# Reading a Designed Interface, Swap by Swap

The target is a cyclic nucleotide-binding domain-containing protein from bacteria.

Target sequence: MSVDLNLIKEFRIFSSILDNPEAIRMIADIIEVRHFPAGEPLITEGETGDEMFLLISGAVRVVKLTRNAEEYTVAEHKAENRPIFGELALMDADRRSASIRALEDSLTYVVHRDAFHQFGDQHPEIALPITREIAKVLCRHLRMVNADVILLFDALVNEIETSQL

Starting binder, the first baseline: SERHRRALQRILKGIQALMVKVADLIGKGYAKEILTKYLQILEMMEDVAERALAGDYDNVQERLAHIRDRINAV

Predicted complex (target, then binder):
Amino acid sequence: MSVDLNLIKEFRIFSSILDNPEAIRMIADIIEVRHFPAGEPLITEGETGDEMFLLISGAVRVVKLTRNAEEYTVAEHKAENRPIFGELALMDADRRSASIRALEDSLTYVVHRDAFHQFGDQHPEIALPITREIAKVLCRHLRMVNADVILLFDALVNEIETSQL
Amino acid sequence: SERHRRALQRILKGIQALMVKVADLIGKGYAKEILTKYLQILEMMEDVAERALAGDYDNVQERLAHIRDRINAV
Repeated sequence: MSVDLNLIKEFRIFSSILDNPEAIRMIADIIEVRHFPAGEPLITEGETGDEMFLLISGAVRVVKLTRNAEEYTVAEHKAENRPIFGELALMDADRRSASIRALEDSLTYVVHRDAFHQFGDQHPEIALPITREIAKVLCRHLRMVNADVILLFDALVNEIETSQL
Repeated sequence: SERHRRALQRILKGIQALMVKVADLIGKGYAKEILTKYLQILEMMEDVAERALAGDYDNVQERLAHIRDRINAV
């Protein structure tokens, strides 16, 4: 199955090249189309990965192991939300911190780190904005978590101190 | 008081929901070292909230001060 150029445009990290058909085609040239039957892992906890996954169709679940080696589901993600997994692997080798398993037959677009780096060496004017978007997504998540931790901590402190009066 | 108990339950649920979101981000490969520190902080906050719901306020101010120090160190 070939890469659908319109689906590439639906992922936020490629927002800088939406009006650049040649850049979209170059990105498509480094994409591997990969299918995962229901239950198969996309990413296995503990393994070192060098691949980023764009979920095109289907659904996946993020899974962790308990101390007793039992799996538990952290979250589920559906393709209509255009989730990305493992984008840090494009920057450097990444030891996977959780497993991601297909909940149903799923189709992904896969980008290998080496292919992205080679592309970036040849076309830094295209790769730099994409890398900036990846960094922006990371920063947004960190700012959100920091703000929410502080908000919840302040609420906890205020509630406990008020009850102690 | 019942108002206090309901407020603690709401805060605890918020802490637990954020723990799930942070674990999801870690599993997806986002900034796992920094996010692991936040997850540990949330676990400490969860413990305080659960103890308070059970009526256990022993050393609560020391626990809260320690959590604040951990937040500031991130």

Every structure and binding outcome here is computed, not measured in a laboratory.

## 1. D24S + Y57F

Does the binder bind the target better with D24S + Y57F?

Result: No, it is predicted to bind worse, so the baseline stays.

D24, on the binder's helix 1, packs against the target's A75 and hydrogen-bonds to its H77. S24 keeps the hydrogen bond but loses the packing. Y57, in the loop before helix 3, rests on the target's I160, and F57 does the same. Elsewhere, the binder's K32 loses its salt bridge with the target's D94. Serine's smaller, uncharged side chain may suit this spot less well, though the two swaps are not separated.

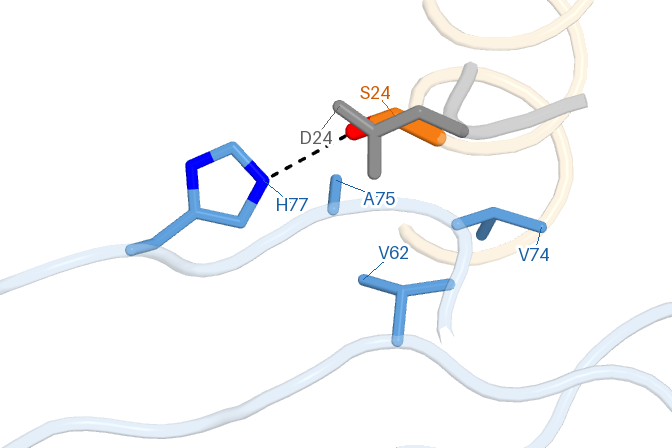
Close-up of D24S, with the old side chain in gray, the new one in orange and the target's V62, V74, A75 and H77 in blue. Throughout, dashed lines are the polar contacts of just the one model drawn; the discussion ignores those that don't recur across predictions.

## 2. L18Y + V20W + I71L

Would ordering L18Y + V20W + I71L give me a better binder than I have now?

Result: No, a worse binder is predicted, and the baseline is unchanged.

L18, on helix 1, packs on the target's D148, V149 and L152. Y18 keeps all three, reaches V145 and adds a hydrogen bond to D148. W20 packs on the target's Y72 and V74, where V20 made little contact. On helix 3, L71 trades the target's V149 for I150 while keeping F153. The direct contacts mostly grow, so they don't explain the loss; the one clear casualty is K32's salt bridge with the target's D94.

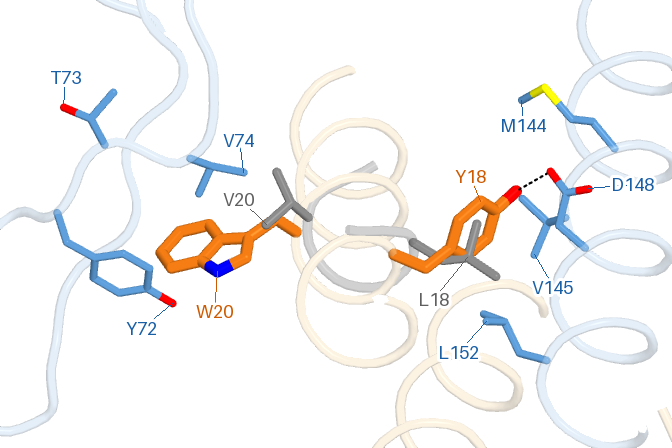
Close-up of L18Y and V20W beside the target's Y72, V74, V145, D148 and L152.

## 3. A7G + I26F

Characterise the binding outcome of A7G + I26F.

Result: Impaired binding, by prediction. The baseline holds.

Both residues sit on helix 1. A7 packs on the target's E159, and G7, with no side chain to offer, hardly meets it. I26 lies near the target's S97 with little contact, whereas F26 packs against it. Meanwhile K28 no longer packs on the target's H77, K32 loses its salt bridge with D94, and L35 lets go of V145. Perhaps the bulkier phenylalanine disturbs its neighbours, but this mutant alone cannot say which swap is responsible.

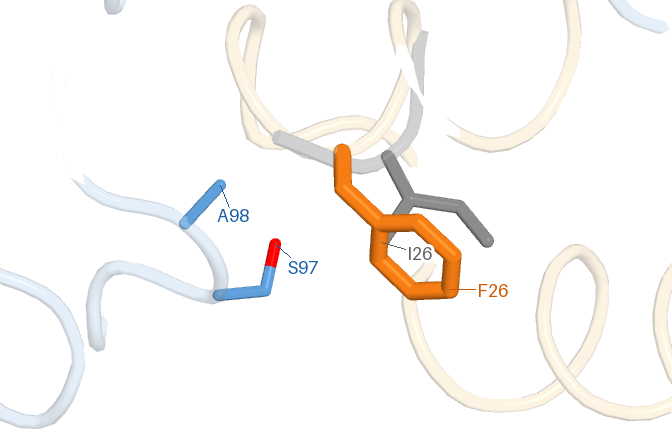
Close-up of I26F beside the target's S97 and A98.

## 4. L25V + K28Q

Can L25V + K28Q be regarded as beneficial for engagement of the target?

Result: No, it is predicted to be detrimental, and the baseline stays in place.

L25 and K28 are on helix 1. V25 still packs on the target's H141, as L25 does. K28 packs on the target's H77 and F85 and pairs backbone to backbone with G86. Q28 keeps the F85 packing and the backbone pairing, and exchanges its packing on H77 for a hydrogen bond. One possible reason for the loss is that both new side chains are smaller and fill less space.

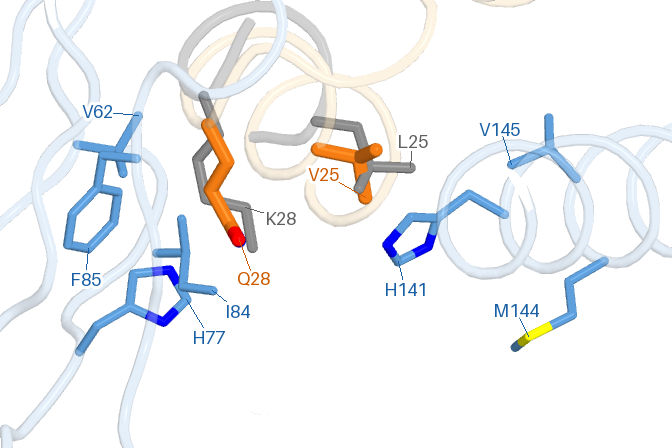
Close-up of L25V and K28Q beside the target's H77, F85 and H141.

## 5. V20T + G27F + Y30Q

Which better describes the V20T + G27F + Y30Q variant: a stronger binder than the running best, or a weaker one?

Result: A weaker one, by a large predicted margin. The baseline survives.

On helix 1, position 20 makes little contact with the target's V74 before or after. G27 lies close to the target's V62, A98 and I100, and F27 packs broadly there, on V62, K64, V74, S97 and A98. In the loop after helix 1, Y30 packs on the target's E87, L138 and H141; Q30 hydrogen-bonds to E87 and H141 and keeps packing on E87 and L138. These gains don't explain so large a loss, though a big ring replacing glycine may crowd the site.

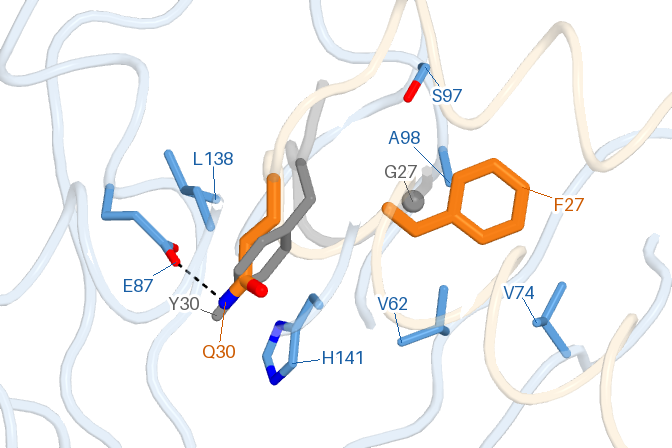
Close-up of G27F and Y30Q beside the target's V62, V74, S97, E87 and H141.

## 6. Y30E + A31G + E33D

Does Y30E + A31G + E33D make this binder a better binder?

Result: Yes, it is predicted to. This mutant becomes the new baseline, carrying all three swaps forward.

E30 still packs on the target's E87 and L138, and it exchanges its packing on H141 for a hydrogen bond. It also places a negative charge near E87, which is normally unfavourable. A31, the next loop residue, packs on the target's L142; G31 gives that up and lies near L88 and L138. Position 33, on helix 2, has no steady target contact either way. The contacts don't fully account for the gain, and it cannot be assigned to one swap.

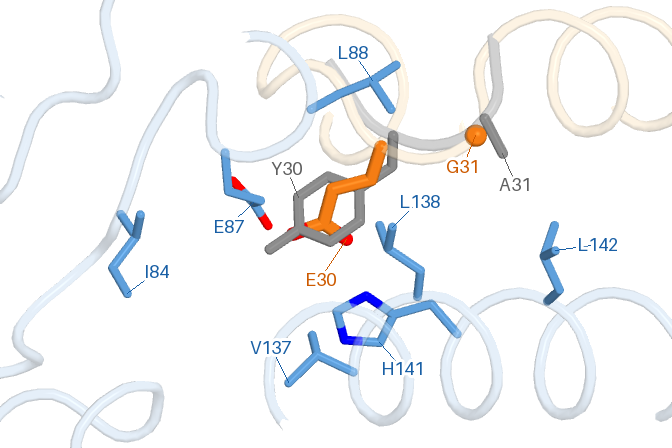
Close-up of Y30E and A31G beside the target's E87, L138, H141 and L142.

## 7. H4T + V60L + R68W

Does the binder bind the target better with H4T + V60L + R68W?

Result: No, about the same is predicted, so the baseline is kept.

H4, near the start of helix 1, hydrogen-bonds to the target's E159 and packs on E159 and S163. T4 barely reaches either. On helix 3, L60 packs on the target's I160 just as V60 does, and W68 packs on F153 just as R68 does. The binder's A52 also gains packing on I160. Extra greasy surface may offset what is lost at position 4.

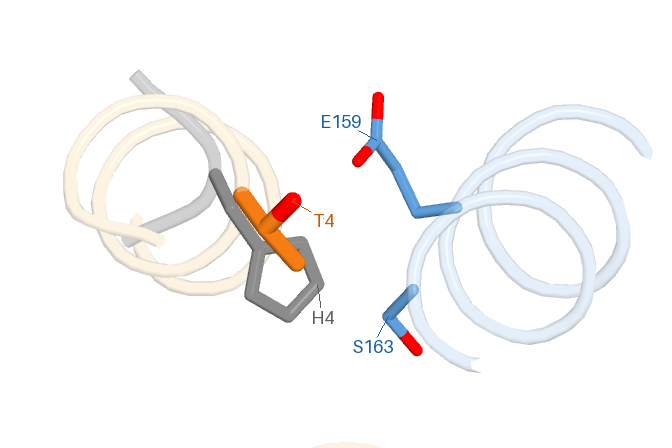
Close-up of H4T beside the target's E159 and S163.

## 8. A7G + R68K

Would ordering A7G + R68K give me a better binder than I have now?

Result: No, an equivalent binder is predicted, and the baseline remains.

G7 again loses A7's packing on the target's E159. K68 packs on the target's F153, as R68 does, and keeps the positive charge. Nearby, H4 shifts its packing from E159 to T162. Lysine is a close stand-in for arginine, which fits a neutral result. With A7G tolerated here, I26F looks the likelier culprit in mutant 3, though the two baselines differ.

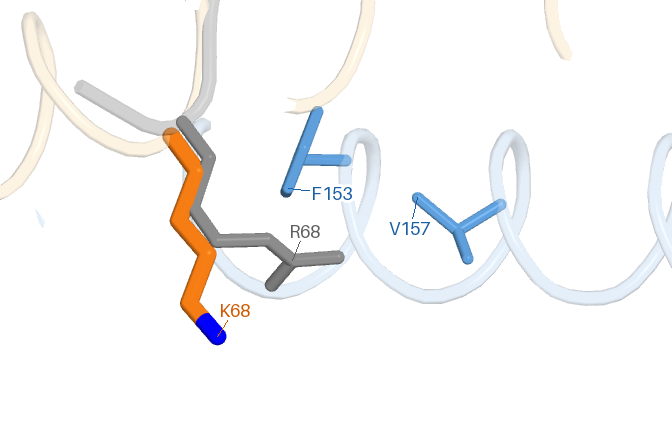
Close-up of R68K beside the target's F153 and V157.

## 9. L8I + I11E

Characterise the binding outcome of L8I + I11E.

Result: Impaired binding is predicted. The baseline is not replaced.

Both positions are on helix 1. L8 packs on the target's E159, while I8 scarcely touches it. I11 packs on the target's A155, L156 and E159; E11 keeps only A155. The binder's M45 and L64 both lose their packing on L156 as well. A charged side chain is a poor replacement for a greasy one beside alanine and leucine, which may be the main cost, though L8I could contribute.

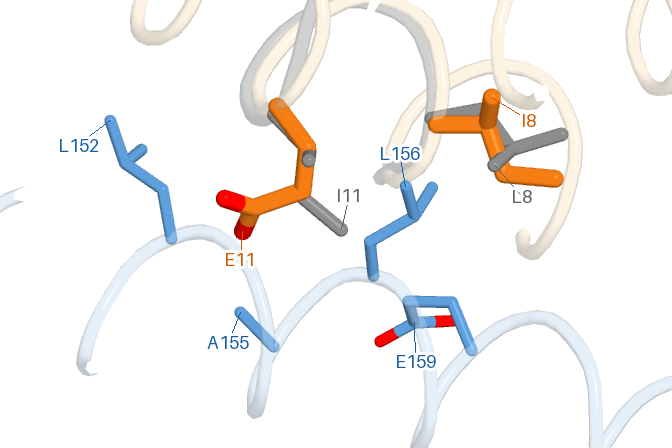
Close-up of L8I and I11E beside the target's A155, L156 and E159.

## 10. A23Q + D47E

Can A23Q + D47E be regarded as beneficial for engagement of the target?

Result: Yes, it is predicted to be beneficial. Both swaps join the baseline.

A23, on helix 1, packs on the target's V74. Q23 keeps that packing and adds a hydrogen bond to the target's Y72. Position 47, on helix 2, has no steady target contact before or after. The longer, polar glutamine probably helps by reaching a partner that alanine cannot, though D47E is not ruled out as a contributor.

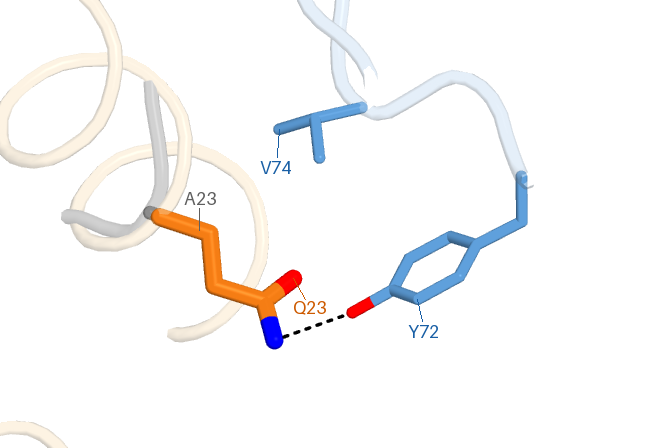
Close-up of A23Q beside the target's Y72 and V74.

## 11. G27A + K32E

Which better describes the G27A + K32E variant: a stronger binder than the running best, or a weaker one?

Result: A weaker one, according to the prediction. The baseline stands.

K32, at the start of helix 2, forms a salt bridge with the target's D94 and hydrogen-bonds to the backbone of R95. E32 loses both, packs on S97 and puts a negative charge close to D94. On helix 1, A27 gains packing on the target's V62. Exchanging attraction for repulsion at D94 is the plainest likely reason, although G27A is not tested separately.

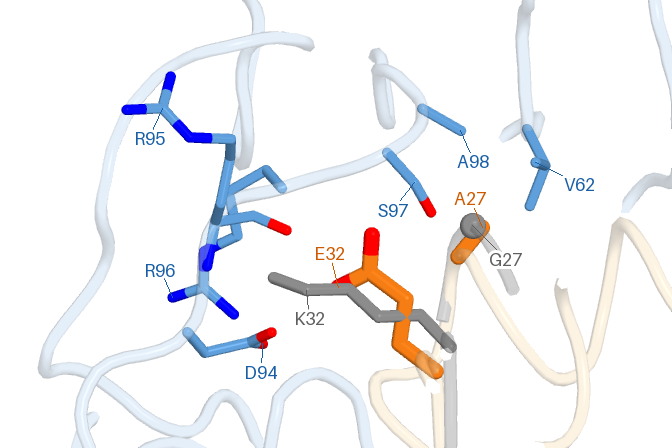
Close-up of G27A and K32E beside the target's V62, D94, R95 and S97.

## 12. K28Y + M45F

Does K28Y + M45F make this binder a better binder?

Result: No, a much worse one is predicted, and the baseline is retained.

Y28 still packs on the target's H77 and F85 and gains a hydrogen bond to H77, but the backbone pairing with G86 disappears. On helix 2, M45 packs on the target's L152 and F153, and F45 spreads further, to V149 and L156. The binder's L64 loses L156, and E30 no longer packs on H141. The lost backbone pairing may signal a shifted helix end, perhaps to fit the bulkier rings.

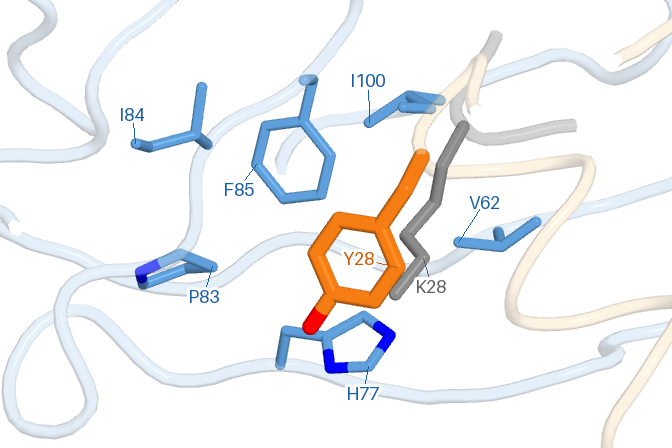
Close-up of K28Y beside the target's H77, F85 and I100.

## 13. L18V + D24W + K28W

Does the binder bind the target better with L18V + D24W + K28W?

Result: No, far worse is the prediction. The baseline is untouched.

All three swaps are on helix 1. V18 keeps the target's D148 and L152 but loses V149. W24 drops D24's contacts with A75 and H77, packs on V62 and A98, and its backbone hydrogen-bonds to S97. W28 packs on I43, F85, G86, R96 and I100, without the backbone pairing to G86. Q23 also loses its hydrogen bond to Y72. Two large aromatic rings probably force the helix to resettle, at the cost of established polar contacts.

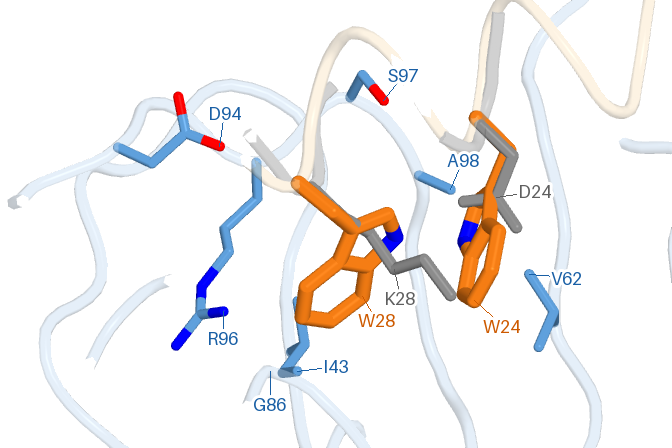
Close-up of D24W and K28W, with the old binder laid onto the new pose, beside the target's I43, V62, G86, R96, S97 and A98.

## 14. A7G + M45S + Y57Q

Would ordering A7G + M45S + Y57Q give me a better binder than I have now?

Result: No, an equivalent binder is predicted, so the baseline carries on.

Each swap trims contact. G7 loses its packing on the target's E159, S45 only skims F153 and L156, and Q57 hardly meets I160, S163 and Q164. The binder's L64 also loses L156. The contacts would suggest a loss, so they don't explain the neutral outcome; perhaps these positions matter less than their contacts imply.

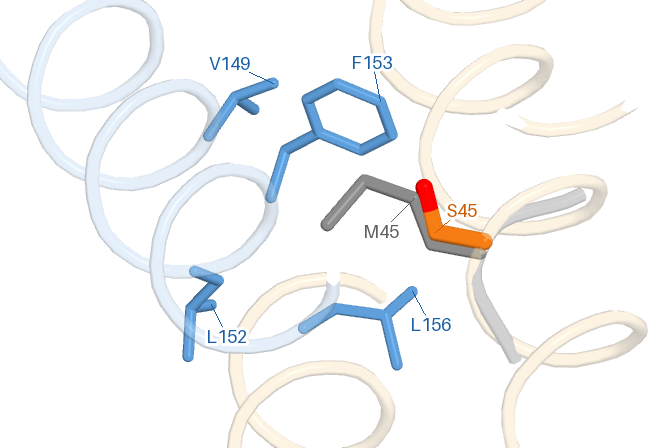
Close-up of M45S beside the target's V149, L152, F153 and L156.

## 15. K21F + L35I + R68Q

Characterise the binding outcome of K21F + L35I + R68Q.

Result: Impaired binding, in the model's estimate. The baseline is unmoved.

K21, on helix 1, packs on the target's M144; F21 does too and adds V145. On helix 2, I35 keeps L142 but loses V145. Q68 still packs on F153. Away from the swaps, Q23's hydrogen bond to the target's Y72 and L64's packing on L156 both vanish. The bulky ring at 21 may unsettle nearby Q23, but no single swap can be blamed.

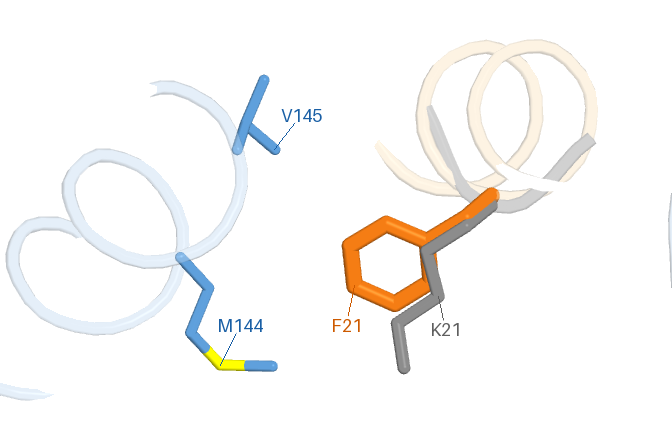
Close-up of K21F beside the target's M144 and V145.

## 16. A7V + I15Y + I71V

Can A7V + I15Y + I71V be regarded as beneficial for engagement of the target?

Result: No, it is predicted to be detrimental. The baseline persists.

V7 packs on the target's E159, as A7 does. I15, on helix 1, packs on the target's L152; Y15 keeps that, adds L156 and hydrogen-bonds to the backbone of L152. On helix 3, I71 packs on V149 and F153, but V71 barely meets V149 and I150. M45 also loses L152. The shorter valine at 71 may leave a gap, while the larger tyrosine may displace M45.

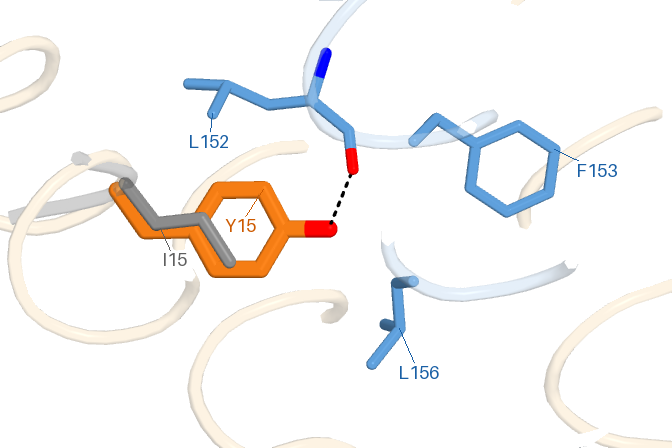
Close-up of I15Y beside the target's L152, F153 and L156.

## 17. L18K + M45D

Which better describes the L18K + M45D variant: a stronger binder than the running best, or a weaker one?

Result: A weaker one is predicted, and the baseline keeps its place.

K18 gains a salt bridge with the target's D148 and still packs on D148 and L152, but it gives up V149. D45 loses L152 and F153 and packs on L156 instead. L64 loses L156, and K21 loses M144. Putting charges among greasy neighbours probably costs more than the new salt bridge returns.

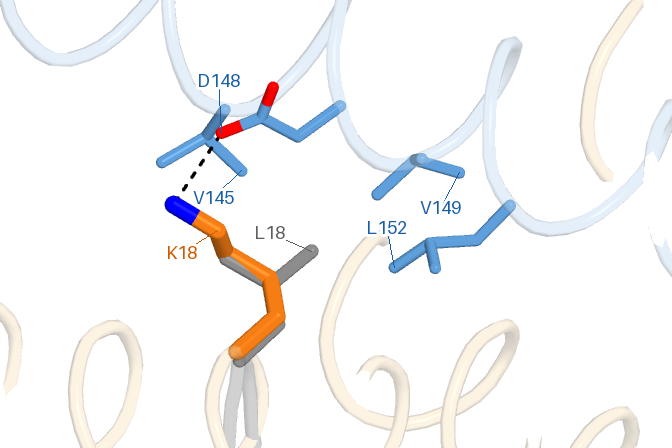
Close-up of L18K beside the target's D148, V149 and L152.

## The final design

The best design overall is mutant 10, which carries Y30E + A31G + E33D + A23Q + D47E and is predicted to bind better than the starting binder.

Final sequence: SERHRRALQRILKGIQALMVKVQDLIGKGEGKDILTKYLQILEMMEEVAERALAGDYDNVQERLAHIRDRINAV

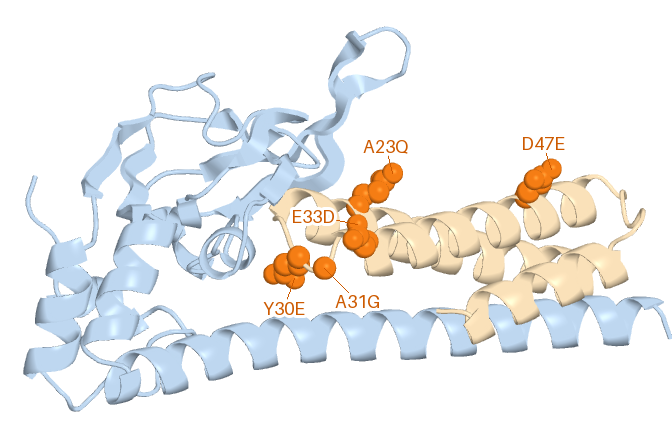
The whole final complex, with the target in pale blue, the binder in pale orange and the side chains that differ from the start as orange spheres.

## What this target wants from a binder

The predictions favor a greasy seam along the target's V149, L152, F153, L156 and I160. The binder's L18, I11, I15, L64 and I71 fill it with medium-sized aliphatic side chains. Every mutant that changes L18, to tyrosine, valine or lysine, is predicted to be worse, always alongside other swaps. M45 is less clear: serine appears in a neutral mutant, phenylalanine and aspartate in losing ones.

At the other end, the predictions favor polar side chains matched to their partners: Q23 for Y72, D24 for H77, and a positive K32 for D94. K28 looks best left alone, since glutamine, tyrosine and tryptophan all appear in losing mutants. E30 belongs to a winning set, but its own share is unknown.

The edges seem more forgiving. Mutants changing H4, A7, Y57 or R68 sometimes come out neutral, though others with swaps at A7, Y57 or R68 lose.

What to avoid, on these predictions, is a negative charge facing D94, a charge placed in the greasy seam, and large aromatic rings forced into helix 1 near positions 24 to 28. More contacts do not guarantee a better prediction: several losing mutants gain them.